Interviewer: What is the target?

Designer: N-(5'-phosphoribosyl)anthranilate isomerase from Hymenobacteraceae, an enzyme of tryptophan biosynthesis. The site combines loops with neighbouring strands and helices, mixing hydrophobic and charged side chains.

Interviewer: The target sequence is: MALNTIVLVNQITNLSDARYCAGMGVEMLGFSLQAGQPQHISPAAFKEISGWVSGVKLVGEVTDLPVNELEELLLDYKVDLLQLNSLYYIEELDDLPLPIILRVMIDKDSVEENIISTLDLYHQHVEYFLIDSEDFSFIDETNLRFLRDISKQYPILLGFGLTKENTKEALDRIQPAGIALKGGEEIRPGYKNFDELEEIFEQLED

The starting design, an 80-residue helical minibinder, is: MTAEEIMEELKEKIEELAKNVRTKEDLREFVDEVRFLLKENKDKLSSAQQEEVMHFARQILDDLVKAVEEAEGGSGDGSR

The predicted pose of the binder on its target:
Amino acid sequence: MALNTIVLVNQITNLSDARYCAGMGVEMLGFSLQAGQPQHISPAAFKEISGWVSGVKLVGEVTDLPVNELEELLLDYKVDLLQLNSLYYIEELDDLPLPIILRVMIDKDSVEENIISTLDLYHQHVEYFLIDSEDFSFIDETNLRFLRDISKQYPILLGFGLTKENTKEALDRIQPAGIALKGGEEIRPGYKNFDELEEIFEQLED
Amino acid sequence: MTAEEIMEELKEKIEELAKNVRTKEDLREFVDEVRFLLKENKDKLSSAQQEEVMHFARQILDDLVKAVEEAEGGSGDGSR
């Protein structure tokens, strides 16, 4: 079944969820590779899960490892993309052997010009920007125009504020390159349990 | 220390680190040291506060890259 936008599901921890998402036509599955970070999965667990799914791209989620540690990590985890969430020098990103998703956090105090400056700096060096937030639980009129404006110029994955009630409208109004949804057992703003993911996928089916 | 005071201290440290950047090797060290500072202090800051410090560092990095390129590329040499 095809979804009508690119979907990344982050924080996959088990085979059942991975296979369900792949079967629904999710483009990318994200796995937490950095030891000590939430939802981290060992190389052995990753191999077990990734060996039983096909038709999806595998994303390695890393927060703040230096490039030499990233290169070592990639020996143990065969992924198709890296998702990063720290400061990196442009030439370091260009030297990595994989496309990059750069996660950029926003909140109500963010200065729009500063966010745009970051997007401009990295635009030619990343595959997607994952725009995420811990403070915004919803996409509403306070952030919608900004999200639409950056989605016109940059390859945005919208990573927060999506619910079963608003997903179709938000996509129609923002027109991002895709969306990112958070799996996992812990419930907090922006994280989805399995039932919530199913309801959102219904919005994205034809 | 308050989170605000920690953020200001981090920005000051980042500015101090920037003063010694001359080469591409120095740029890589700057980025590594800033990443280490953020990592050591992340539990004391919200995600938004971490992003503000990150943005500050990215702005300095952009300026440093331009300065290093002028110093190394002005005569076609990447002097060490």

What is the evidence?

Designer: All structures and binding effects are computed predictions, not measurements. Each step changes the best design so far and is compared with it.

Interviewer: The first step is A48G/E51I. The binder's Ala48 rests against the target's Asp107, and Glu51 against its Val104.

Designer: This is predicted to impair binding. Gly48 and Ile51 only graze the target, and the binder's His55 loses contacts with the target's Asn114. Glycine may also weaken the helix. Neither is kept.

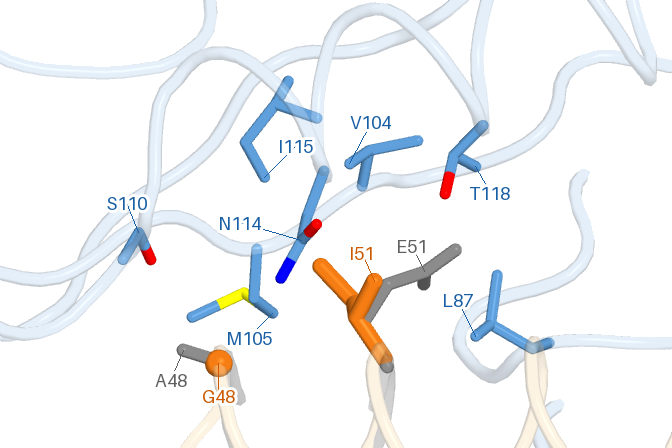
A48G/E51I near the target's Val104 and Met105, with old side chains gray, new ones orange and target residues blue. Only one of the repeated predictions is pictured each time, with dashes for its possible hydrogen bonds; the description keeps to bonds found in a majority of the models.

Interviewer: What about R35M/E51R? Besides replacing Glu51, it removes Arg35, which hydrogen-bonds to the target's Leu87 backbone and pairs with its Glu92.

Designer: The variant is far less likely to bind, by the model, and is dropped. It cannot be placed reliably. Methionine can make neither polar link, though Arg51 may share the blame.

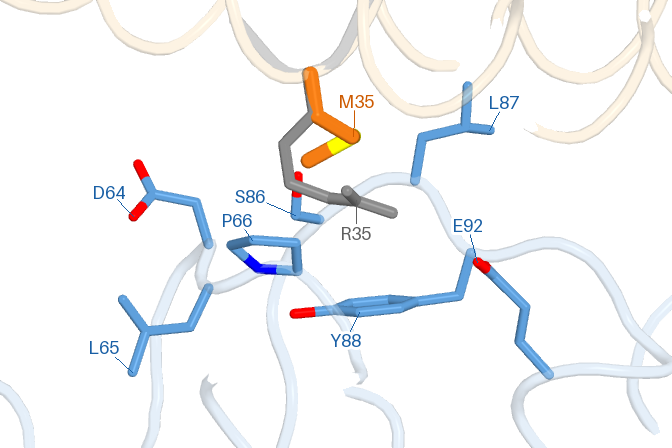
R35M, overlaid on the earlier pose, near the target's Leu87 and Glu92.

Interviewer: And S47E/H55L? Ser47 hydrogen-bonds to the target's Glu134, and His55 to its Asn114.

Designer: Predicted binding suffers, so the starting design stays. Both residues lose their hydrogen bonds. Glu47 still touches the target's Met105, but its charge probably suits Glu134 poorly.

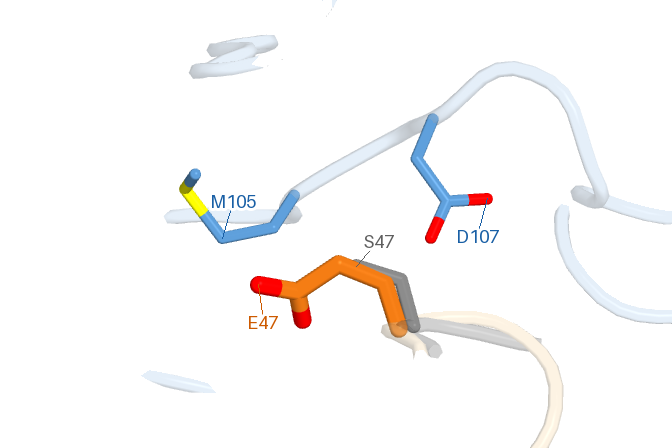
S47E beside the target's Met105 and Asp107.

Interviewer: In L27R/V31K, Leu27 leans on the target's Tyr89, and Val31 covers its Leu87, Tyr88 and Tyr89.

Designer: These are predicted to impair binding severely and are discarded. The binder shifts and Arg27 finds no lasting partner. Lys31 pairs with the target's Glu91 but keeps only Tyr89 from that patch. A salt bridge seems poor compensation for hydrophobic cover.

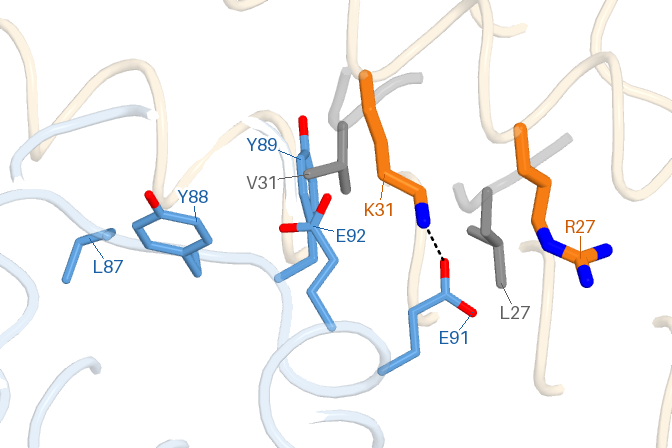
L27R/V31K by the target's Leu87, Tyr88, Tyr89 and Glu91.

Interviewer: R28L/R35K replaces two arginines. Arg28 touches the target's Tyr89 and pairs with Glu91, while Arg35 links Leu87 and Glu92.

Designer: Binding becomes much less likely in the model, with no trustworthy placement, so both arginines stay. Lysine keeps the charge but lacks arginine's broad hydrogen-bonding group. That may matter, as may losing the Arg28 salt bridge.

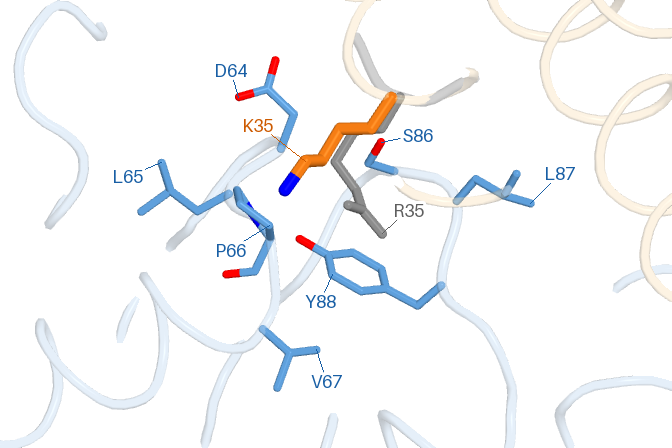
R35K, overlaid on the earlier pose, near the target's Ser86, Leu87 and Tyr88.

Interviewer: How does H55L/D62A fare? His55 bonds to the target's Asn114, and Asp62 just brushes its Leu121.

Designer: It is predicted to improve binding and becomes the best design so far. Ala62 settles against the target's Ser117 and Leu121, while Leu55 only skims Ser110. The binder's Lys42 gains a salt bridge to the target's Asp64. Removing a charge beside Leu121 plausibly helps, though neither substitution is isolated.

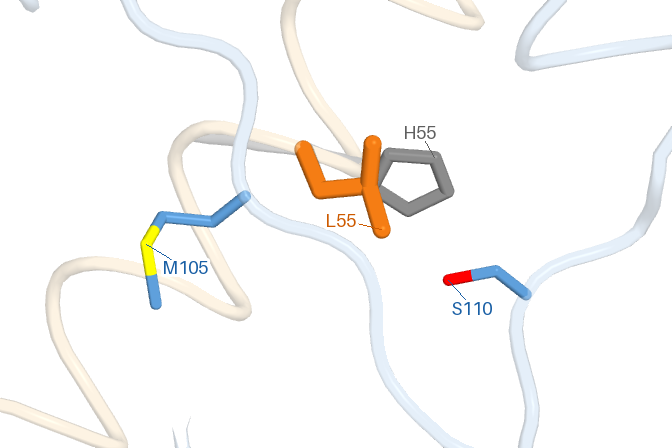
H55L near the target's Met105 and Ser110.

Interviewer: Then L27A/E51Q. Leu27 now has no stable contact, while Glu51 pairs with the target's Arg103 and touches Met105.

Designer: By the model, this is more likely to bind, and both carry forward. Ala27 meets the target's Tyr89, and Gln51 keeps Met105 but gives up the salt bridge. A neutral amide may sit better near the target's Glu134, but the contacts don't settle it.

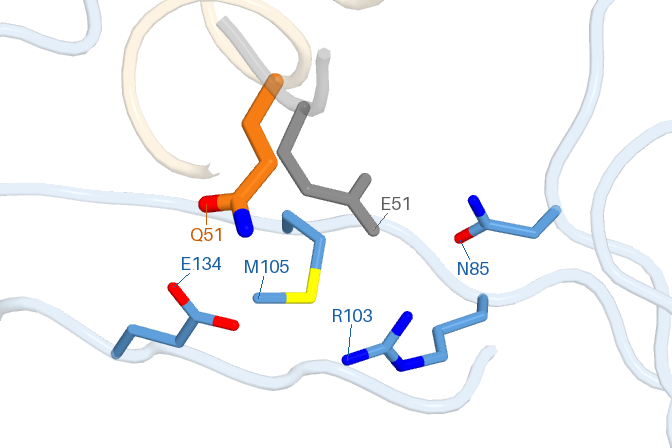
E51Q among the target's Arg103, Met105 and Glu134.

Interviewer: What happens with E8A/A62E? Glu8 is off the interface, and Ala62 sits against the target's Ser117 and Leu121.

Designer: The prediction is sharply impaired binding, so neither stays. Ala8 contacts nothing on the target. Glu62 hydrogen-bonds to Ser117, but the binder's links to Asp64 through Lys42 and to Asn85 through Arg58 disappear. A larger, charged residue beside Leu121 probably disturbs the fit.

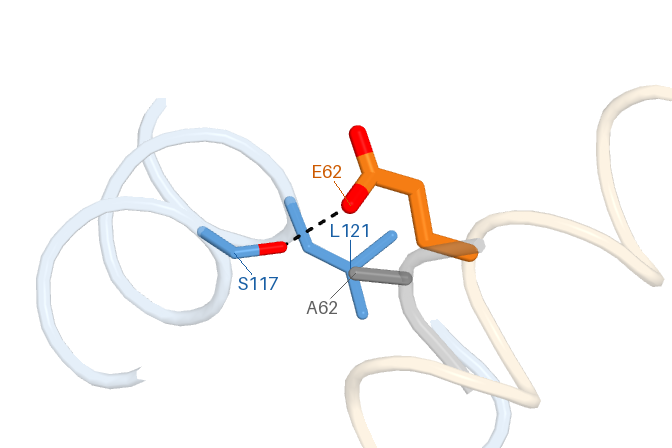
A62E against the target's Ser117 and Leu121.

Interviewer: And R35I/L55Y? Arg35 holds the target's Leu87 and Glu92, and Leu55 now lies against its Ser110, Asn114 and Ile115.

Designer: This pair is far less likely to bind, by the model, and is set aside. Tyr55 hydrogen-bonds to the target's Met105 backbone, but Ile35 retains only a contact with Pro66. Losing arginine's polar links is the likelier cause.

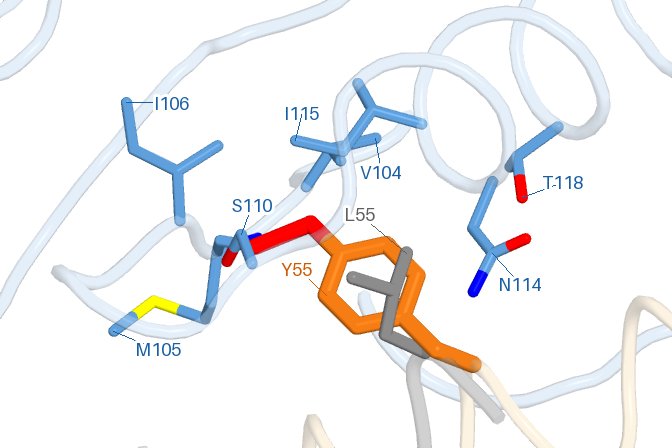
L55Y among the target's Val104, Met105 and Ile115.

Interviewer: L55A/V65F replaces that same leucine, plus Val65, which touches the target's Tyr89 and Leu121.

Designer: The model expects impaired binding, so the best design so far stands. Ala55 appears too short to reach the target. Phe65 keeps Leu121 but trades Tyr89 for Ile90, apparently without making up the loss.

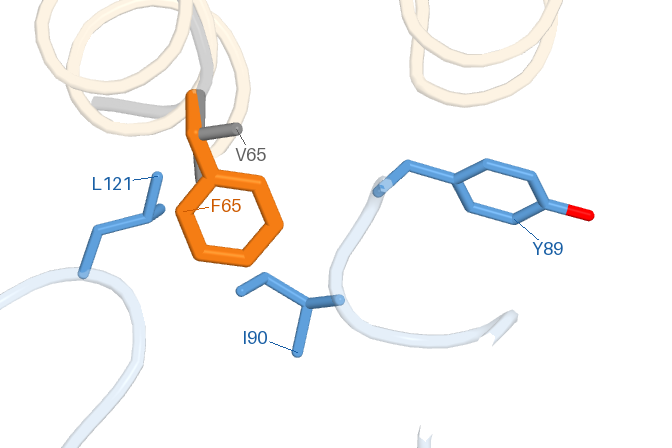
V65F near the target's Tyr89, Ile90 and Leu121.

Interviewer: What of V31I/K42R? Val31 covers the target's Leu87, Tyr88 and Tyr89, and Lys42 pairs with its Asp64.

Designer: They are predicted to impair binding and are not kept. Both new residues retain the same partners, so the contacts offer no explanation.

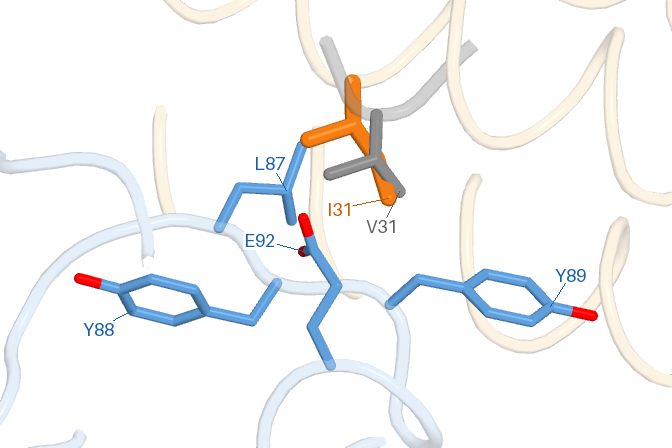
V31I over the target's Leu87, Tyr88 and Tyr89.

Interviewer: In V34L/M54F, both old residues touch the target's Leu87, and Met54 also meets its Ser86.

Designer: Predicted binding deteriorates greatly, and both are rejected. The binder moves: Phe54 spreads across the target's Leu87, Tyr88 and Tyr89, Leu34 loses contact, and Val31 loses Leu87 and Tyr88. The added bulk probably overcrowds this patch.

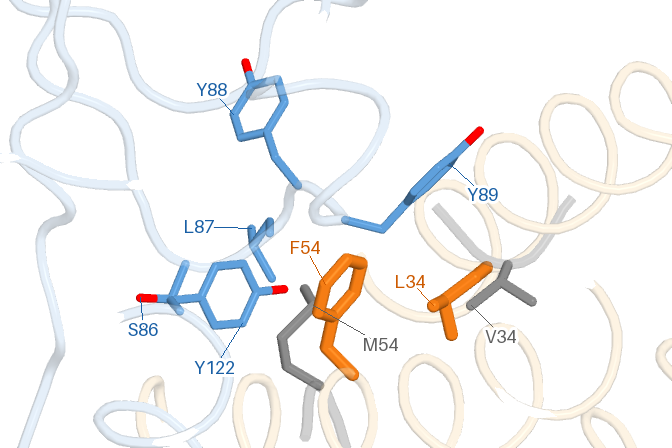
V34L/M54F around the target's Leu87, Tyr88 and Tyr89.

Interviewer: And N20E/R58H? Asn20 has no regular partner, while Arg58 hydrogen-bonds to the target's backbone at Asn85, Ser86 and Arg103.

Designer: Predicted binding is essentially unchanged, so neither is adopted. Glu20 stays off the interface. His58 loses those bonds but keeps the target's Leu87 and Thr118 and hydrogen-bonds to its Tyr122, which may compensate.

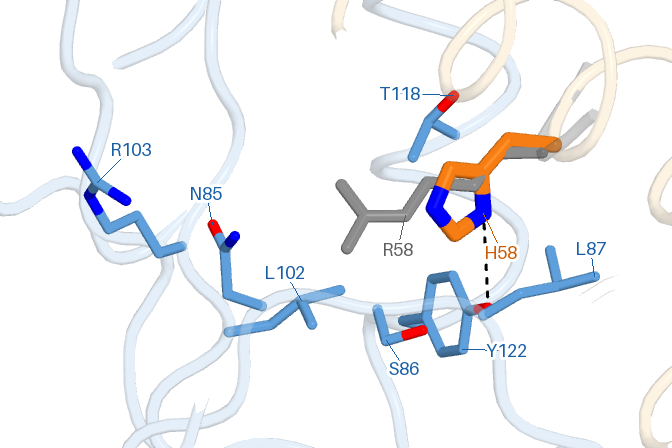
R58H among the target's Leu87, Thr118 and Tyr122.

Interviewer: How about A27L/K42R/L55R? Ala27 touches the target's Tyr89, Lys42 its Asp64, and Leu55 its Ser110, Asn114 and Ile115.

Designer: Together they are predicted to improve binding, and all carry forward. Leu27 and Arg42 keep the same partners. Arg55 pairs with the target's Asp107 and hydrogen-bonds to its Met105 backbone, while the binder's Gln51 gains a bond to Glu134. These new links probably help, though the credit cannot be divided.

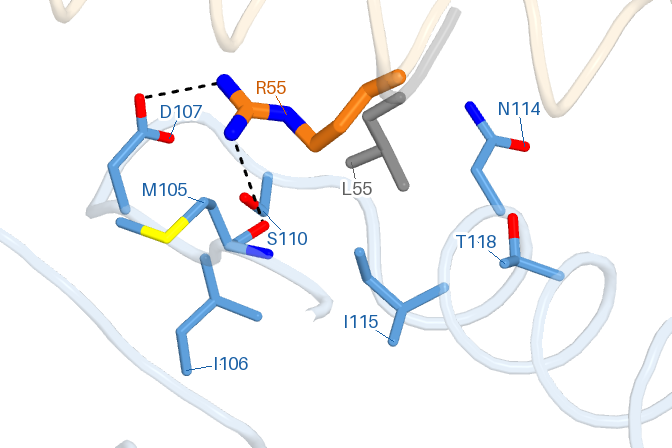
L55R near the target's Met105 and Asp107.

Interviewer: And R58V/A62E? Arg58 bonds to the target's backbone, and Ala62 now lightly touches its Ser117 and Leu121.

Designer: The model makes binding far less likely, so both are dropped. The new residues hardly reach the target, and hydrogen bonds from the binder's Gln51 and Arg55 are lost. Valine cannot offer the polar links of arginine or histidine, but Glu62 also accompanied a large predicted loss earlier.

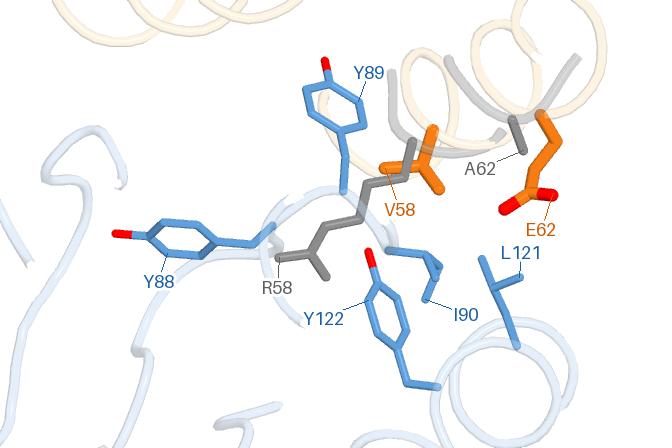
R58V/A62E near the target's Tyr88, Leu121 and Tyr122.

Interviewer: Which design is best overall?

Designer: The one carrying K42R/E51Q/H55R/D62A relative to the start, with Leu27 restored. It is far more likely to bind, by the model, and its interface is confidently predicted.

Its sequence is: MTAEEIMEELKEKIEELAKNVRTKEDLREFVDEVRFLLKENRDKLSSAQQQEVMRFARQILADLVKAVEEAEGGSGDGSR

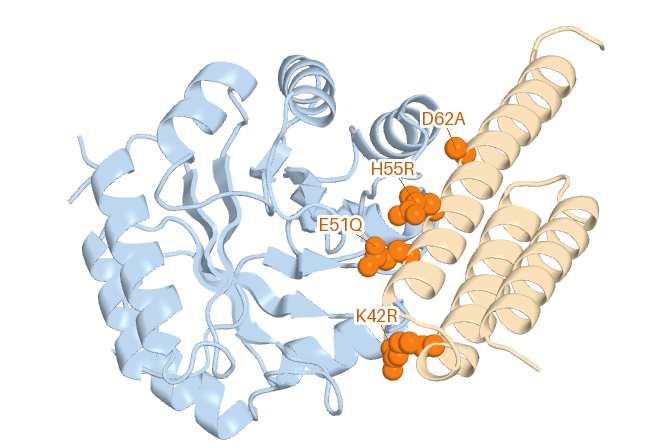
The final complex, with the target pale blue, the binder pale orange and side chains that differ from the start as orange spheres.

Interviewer: What does this target want from a binder?

Designer: The predictions favor hydrophobic cover of the target's Leu87, Tyr88 and Tyr89, supplied by the binder's Leu27, Val31, Val34 and Met54. Around that core, they favor arginine at binder position 35 for the target's Leu87 backbone and Glu92, at 55 for Asp107, and a positive residue at 42 for Asp64. Position 58 suits a hydrogen-bonding arginine or histidine, 47 serine, 51 glutamine and 62 a small, uncharged residue.

They disfavor extra bulk or charge in the core, replacing Arg35, and glutamate at 62. Since substitutions always came in groups, each preference remains an inference.